Redesigning a minibinder for an ArsR family regulator from Pedobacter

The starting design is an 85-residue minibinder that lays three helices against a largely hydrophobic surface of its target, an ArsR family transcriptional regulator from Pedobacter. All the structures and binding effects described here are computed, not measured.

Target sequence: MEVNTRDYAPIEKQLAKFMRVLAHPARMAIMIRLARKESCTEGVINDLPIEESSVAKHLKALEVAGLIKGNTSNLRSRYCINWYAFWISLNNLICYLTVF

Starting binder: MSKESLEEILSELLKDIESKGKGGKDSKKLKKEALKEVKKFTKEMDKLMDENEEEEENEEPFAPQKKYIKKLRKERDKKVKEVLN

Predicted starting complex, target first:
Amino acid sequence: MEVNTRDYAPIEKQLAKFMRVLAHPARMAIMIRLARKESCTEGVINDLPIEESSVAKHLKALEVAGLIKGNTSNLRSRYCINWYAFWISLNNLICYLTVF
Amino acid sequence: MSKESLEEILSELLKDIESKGKGGKDSKKLKKEALKEVKKFTKEMDKLMDENEEEEENEEPFAPQKKYIKKLRKERDKKVKEVLN
Repeated sequence: MEVNTRDYAPIEKQLAKFMRVLAHPARMAIMIRLARKESCTEGVINDLPIEESSVAKHLKALEVAGLIKGNTSNLRSRYCINWYAFWISLNNLICYLTVF
Repeated sequence: MSKESLEEILSELLKDIESKGKGGKDSKKLKKEALKEVKKFTKEMDKLMDENEEEEENEEPFAPQKKYIKKLRKERDKKVKEVLN
């Protein structure tokens, strides 16, 4: 992938990053949980089907992608969705999917 | 078929993008199937975003973004209707 990196349009590069982050059941589940709660979960996501040892890694990946806010090095921190970034990415994905 | 998870759909789309130039699979069919699922998910997120937005976020740094988001929603819904119609 990185070996044959093309000069993709900025939007396609952003979409690939977005899709890569959310093409994982654990990270998708975290996003949906945060969206439904709005007020940030206190770091513990015990009622999700996620390996507890992996939670910090998934939160970090989401934070690096700009989809959540919070201190990802502390699982007890409040994590909130970055709604603007998340929504814009979903909207761009839909626009991509409408091009044949 | 039983509903593929959204993350599986995203994974297939990512493979399609990364293999650009192959064109072997029904890329158009994959995109149309994905659009149906992503549209449903995004409409739910629209609702949740609006519920949260009405509390506090709509006055500070988000004011210009709000107008832009509303414009993008209208354009999105129009395009989706054309493709899925």

The binder's first helix runs along target Met19, Ala23 and Met28. Its second crosses target Leu97, Ile94 and Leu90 on the way to Trp83 and Ala35, and its third covers target Tyr84, Trp87 and Thr98. Each mutant is compared with the template, the best design so far.

Mutant 1. Binder Glu7, which rests against target Ala23 and Pro25, goes to Trp, and Arg76, against target Asn91 and Ile94, goes to Gln. Compared with the template, the pair produces about equivalent predicted binding. The indole adds target His24, and Gln76 hydrogen-bonds to target Asn91, but binder Leu35 and Thr42 lose target Ile94. Gains and losses may cancel, and the template stays.

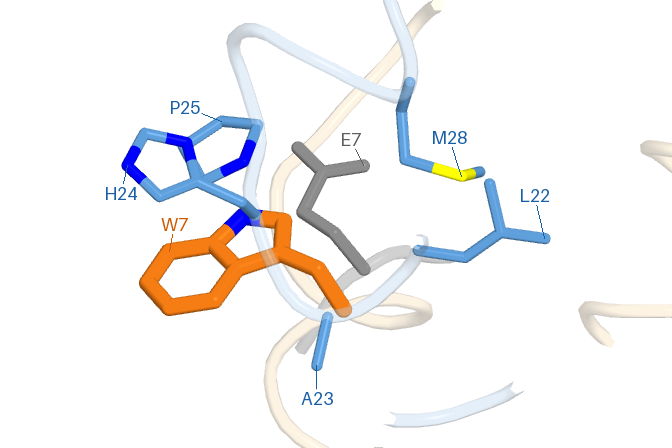
Glu7 to Trp near target Ala23, His24 and Pro25, with the old side chain gray, the new one orange and the target's residues blue. Only one of the repeated predictions is pictured each time, with dashes for its possible hydrogen bonds; some don't hold up in repeat predictions, and the text doesn't count them.

Mutant 2. Binder Leu72, which lies against target Trp87, goes to Met. Introduce this edit and you get no real shift in predicted binding. Methionine reaches the same indole, so either aliphatic side chain seems adequate cover for it. We keep the leucine.

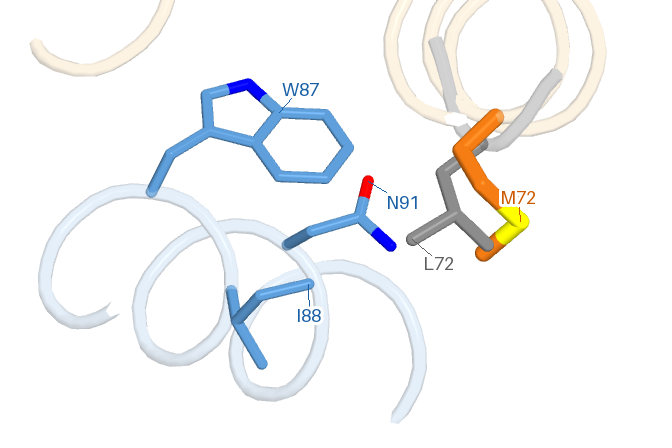
Leu72 to Met beside target Trp87, Ile88 and Asn91.

Mutant 3. Binder Leu13, touching target Met19 and Leu97, goes to Met, and Leu48, touching target Ala35 and Trp83, goes to Tyr. In summary, a predicted setback. Met13 keeps its partners and adds target Tyr96, while Tyr48 hydrogen-bonds to target Arg36 but leaves Trp83. Binder Ile17, Leu35 and Val38 also lose hydrophobic contacts. The new polar bond may be poor compensation, though we cannot divide the blame between the edits, and neither is kept.

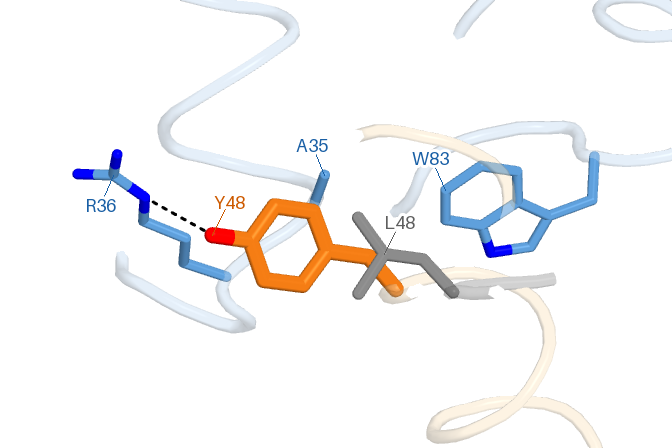
Leu48 to Tyr among target Ala35, Arg36 and Trp83.

Mutant 4. Binder Glu7, next to target Ala23 and Pro25, goes to Ile, and Pro61, in the third helix with no steady target contact, goes to Thr. This variant looks like a better binder than the template in the prediction. Ile7 keeps both neighbours and extends to target Met28, and binder Lys3 now meets target Met28 and Ile32. A branched hydrocarbon plausibly suits this nonpolar patch better than a carboxylate does. Thr61 also stays clear of the target but could affect its own helix, so the credit belongs to the pair. Both edits enter the template.

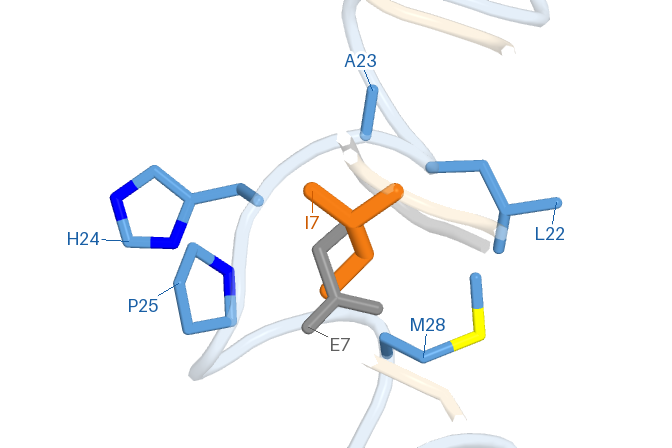
Glu7 to Ile beside target Ala23, Pro25 and Met28.

Mutant 5. Binder Thr42, against target Ile94, goes to Asn, and Gln65, against target Tyr84, goes to Asp. For this binder, the combination is predicted to hinder binding severely. The complex cannot be modelled reliably, so there are no new contacts to read. An amide pushed toward target Leu90 and Ile94 could be costly, as could a charge beside the tyrosine ring. Both edits are dropped.

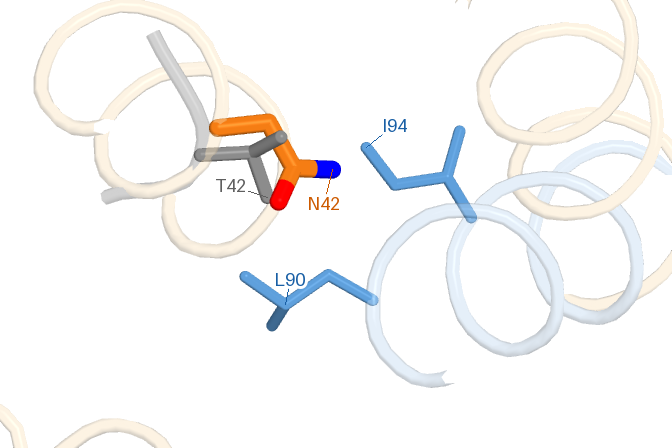
Thr42 to Asn laid onto the template's pose, near target Leu90 and Ile94.

Mutant 6. Binder Leu48, which in the present template contacts target Ala35 and Arg36, goes to Tyr, this time alone. The edit produces far looser predicted binding than the template, with no trustworthy pose. Tyrosine is therefore enough to do harm in this background, and may explain mutant 3 as well. I suspect the long, rigid ring fits poorly against the target helix. Leu48 stays.

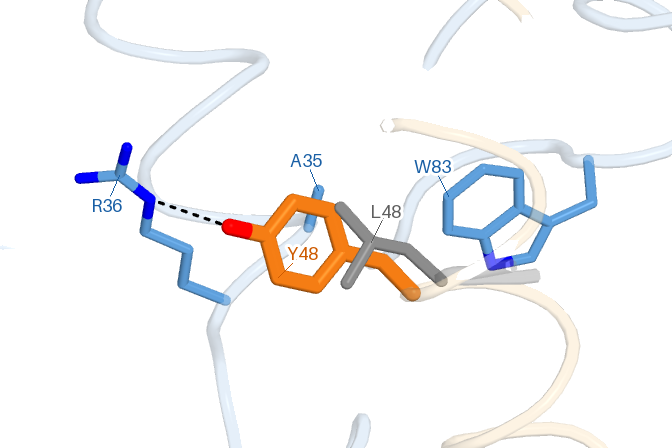
Leu48 to Tyr with target Ala35, Arg36 and Trp83.

Mutant 7. Binder Leu13, between target Met19 and Leu97, goes to Lys, and Gly21, a loop residue without steady target contact, goes to Asp. Make these edits and you get a steep decline in predicted binding. No convincing complex emerges. Lysine would bring a charge into a greasy site, while losing glycine could strain the loop after the first helix. Either might be responsible, and the template is unchanged.

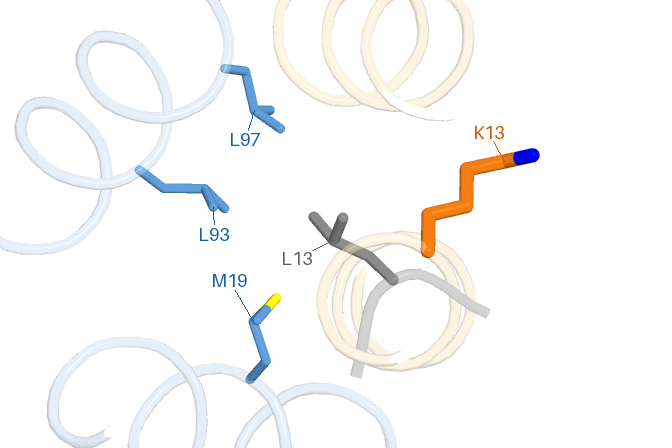
Leu13 to Lys placed on the template's pose, with target Met19, Leu93 and Leu97.

Mutant 8. Binder Leu6, against target Met28, goes to Lys, and Leu35, nestled among target Ile94, Leu97 and Thr98, goes to Trp. The verdict is a large predicted setback, and the binder's placement becomes uncertain. One edit puts a charge on a hydrophobic contact, and the other asks an indole to fit where a leucine sat. Both are plausible causes, and neither goes forward.

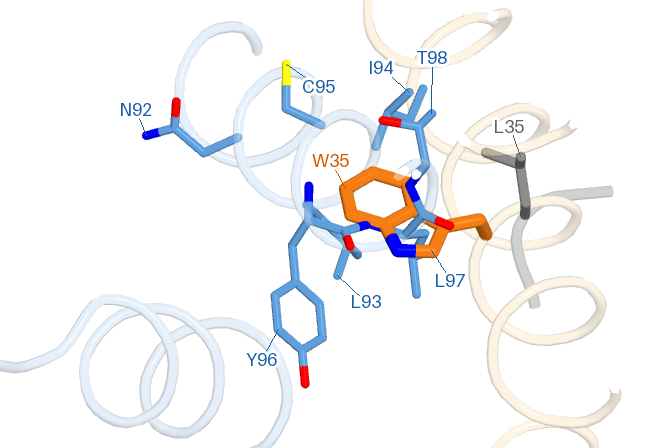
Leu35 to Trp superimposed on the template's pose, facing target Ile94, Leu97 and Thr98.

Mutant 9. Binder Ile7, touching target Ala23, Pro25 and Met28, goes to Val. As modelled, this variant looks neither better nor worse than the template. Valine holds the same partners and adds target His24, so the patch seems not to need isoleucine's extra carbon. The template keeps Ile7.

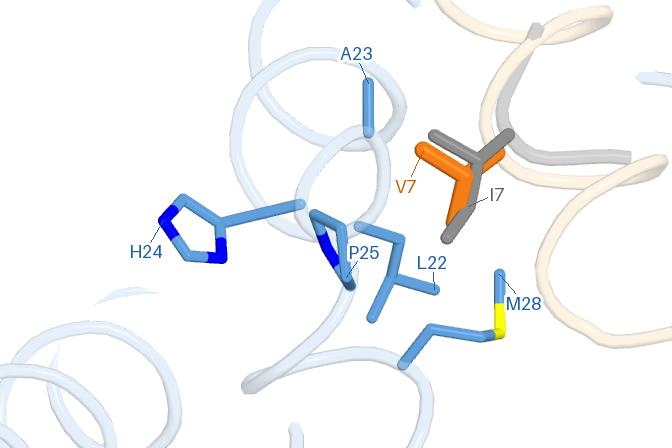
Ile7 to Val beside target Ala23, His24, Pro25 and Met28.

Mutant 10. Binder Glu18, salt-bridged to target Arg20, goes to Asp, and Thr42, against target Ile94, goes to Trp. Together the edits hinder predicted binding. The salt bridge survives, and Trp42 spreads over target Trp87, Leu90 and Ile94. However, binder Phe41 and Met45 lose target Leu90, and binder Asp46 loses its hydrogen bond to target Trp87. The indole seems to make its contacts at its neighbours' expense, although the shorter acid may also matter. Neither edit is retained.

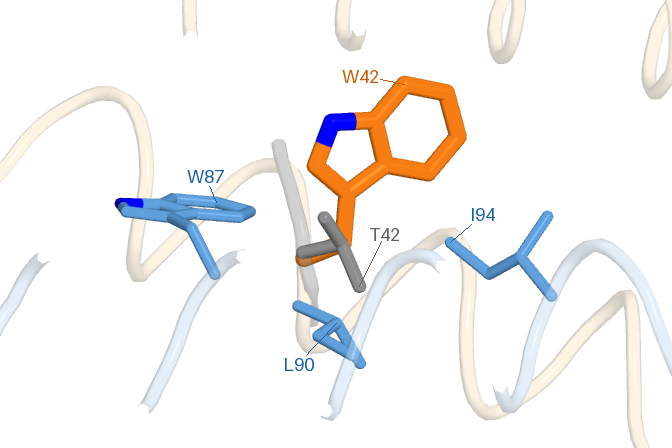
Thr42 to Trp among target Trp87, Leu90 and Ile94.

Mutant 11. Binder Thr42, still against target Ile94, goes to Ser. Compared with the template, this single edit produces tighter predicted binding. Serine only grazes target Leu90 and Ile94, and binder Met45 loses target Ala35, so added contact does not explain the gain. Perhaps removing the methyl group lets the helices settle more comfortably, which would fit the poor showing of the mutants carrying the larger Asn and Trp. Ser42 joins Ile7 and Thr61 in the template.

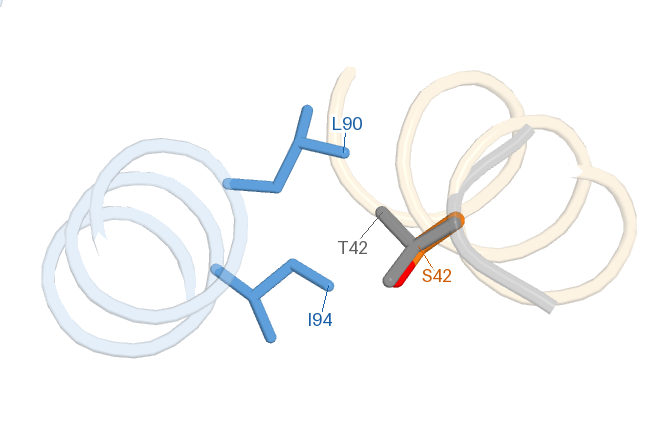
Thr42 to Ser opposite target Leu90 and Ile94.

Mutant 12. Binder Met49, spanning target Trp83 and Trp87, goes to Phe, and Lys79, against target Thr98, goes to Arg. Introduce the two and predicted binding declines. Phe49 retains only target Trp83, and Arg79 moves to target Cys95. Binder Phe41 and Met45 again lose target Leu90, and the hydrogen bond from binder Asp46 to target Trp87 disappears. The middle of the interface appears unsettled, though this pair cannot tell us by which edit. The template stands.

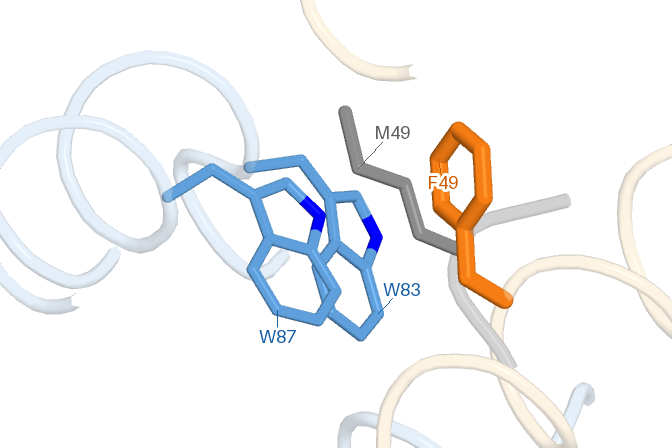
Met49 to Phe beside target Trp83 and Trp87.

Mutant 13. Binder Glu18, the partner of target Arg20, goes to Tyr, and Ser42, just brushing target Leu90 and Ile94, goes to Asp. The result is a major predicted setback, without a dependable model of the complex. Tyrosine cannot form the salt bridge, and aspartate would press a larger, charged group toward hydrophobic side chains. Either could account for the loss, and both are discarded.

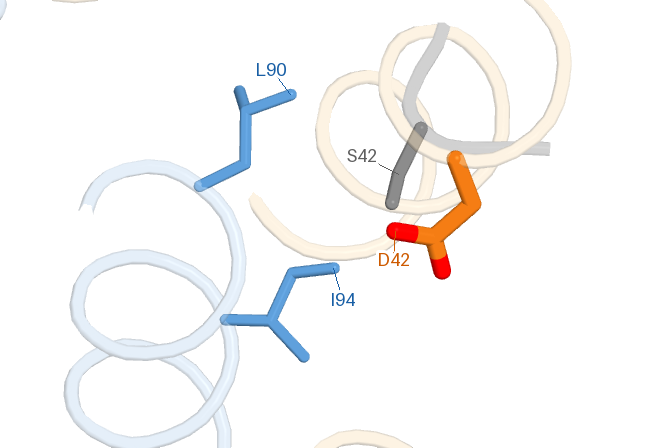
Ser42 to Asp laid onto the template's pose, near target Leu90 and Ile94.

Mutant 14. Binder Met49, across target Trp83 and Trp87, goes to Phe with no accompanying edit. This variant is predicted to be a worse binder than the template. As in mutant 12, the ring misses target Trp87, and binder Phe41 and Met45 come off target Leu90, so those changes do not require Arg79. Flexible methionine can probably follow both indoles in a way that a rigid ring cannot, and it stays.

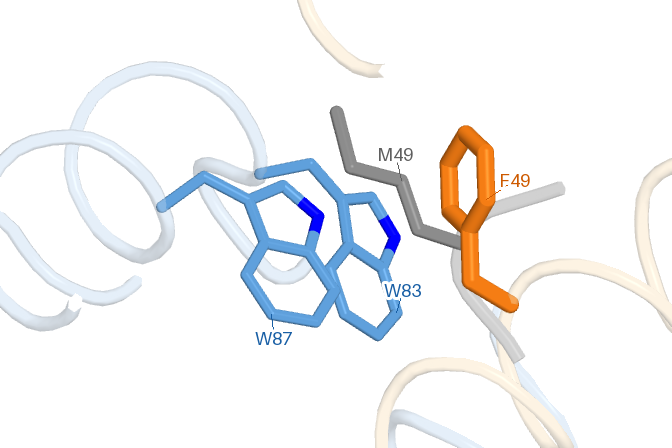
Met49 to Phe as a lone edit, with target Trp83 and Trp87.

Mutant 15. Binder Leu48, against target Ala35 and Arg36, goes to Thr. For this binder, the edit badly hinders predicted binding and leaves the pose unresolved. Threonine is shorter, more polar and less favourable in a helix. Since the larger tyrosine also fares poorly, the site seems to want leucine's particular size and nonpolar shape. We keep Leu48.

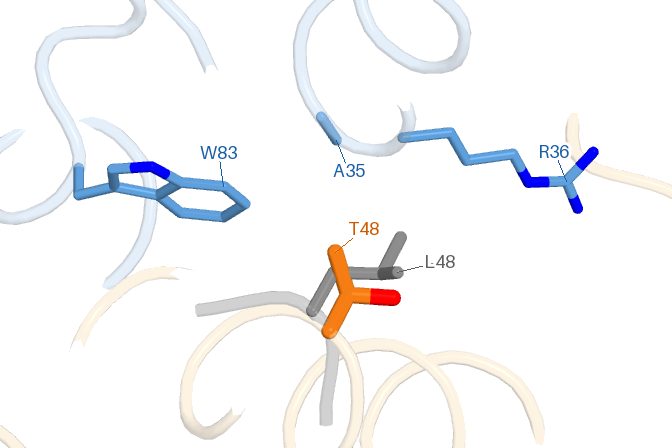
Leu48 to Thr placed on the template's pose, with target Ala35, Arg36 and Trp83.

Mutant 16. Binder Ile17, which now touches target Glu12 and Tyr96, goes to Phe. Relative to the template, this produces looser predicted binding. The ring keeps both partners and adds target Ala16 and Met19, so the contacts offer no clear explanation. The edit is not kept.

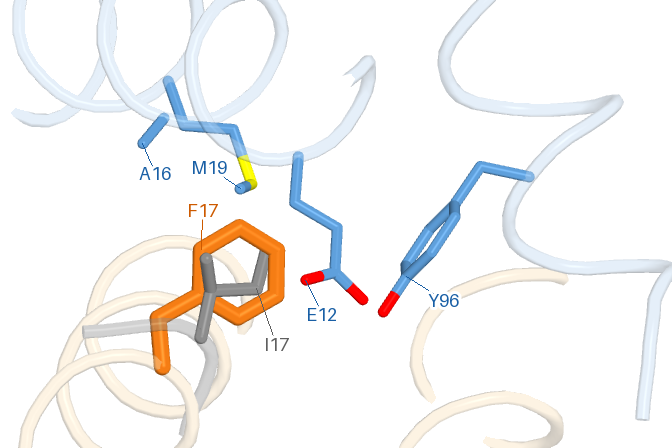
Ile17 to Phe among target Glu12, Ala16, Met19 and Tyr96.

The best design overall is mutant 11, carrying Glu7 to Ile, Pro61 to Thr and Thr42 to Ser. It is predicted to bind far better than the starting design, and its interface is modelled with confidence.

Final binder: MSKESLIEILSELLKDIESKGKGGKDSKKLKKEALKEVKKFSKEMDKLMDENEEEEENEETFAPQKKYIKKLRKERDKKVKEVLN

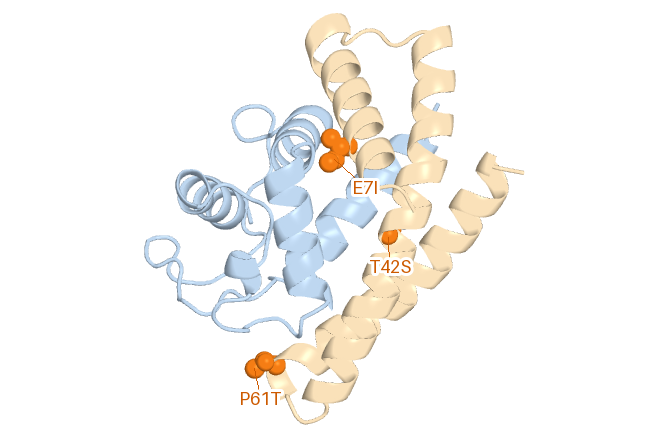
The whole final complex, with the target pale blue, the binder pale orange and the side chains that differ from the start as orange spheres.

For this target, the predictions favor a continuous hydrophobic face made mostly of medium-sized side chains. On the binder's first helix, Leu6, Leu10, Leu13 and Ile17 cover the surface formed by target Met28, Met19 and Tyr96, and position 7 does well with Ile or Val beside target Ala23 and Pro25. On the second, Leu35, Val38, Phe41 and Met45 follow target Leu97, Ile94 and Leu90. On the third, Leu or Met at 72 covers target Trp87. The best design also retains the salt bridge from binder Glu18 to target Arg20 and the hydrogen bond from binder Asp46 to target Trp87, though neither is tested in isolation.

The clearest predicted preferences are for a small serine at binder position 42, leucine at 48 against target Ala35, and flexible methionine at 49 across target Trp83 and Trp87. The predictions argue against aromatic rings at 17, 48 and 49, and against threonine at 48. Less certainly, because the evidence comes from paired edits, they discourage lysine at 6 or 13, tryptophan at 35, and Asn, Asp or Trp at 42. A side chain that touches more of this target is not necessarily favored, particularly if it costs its neighbours their hold on target Leu90.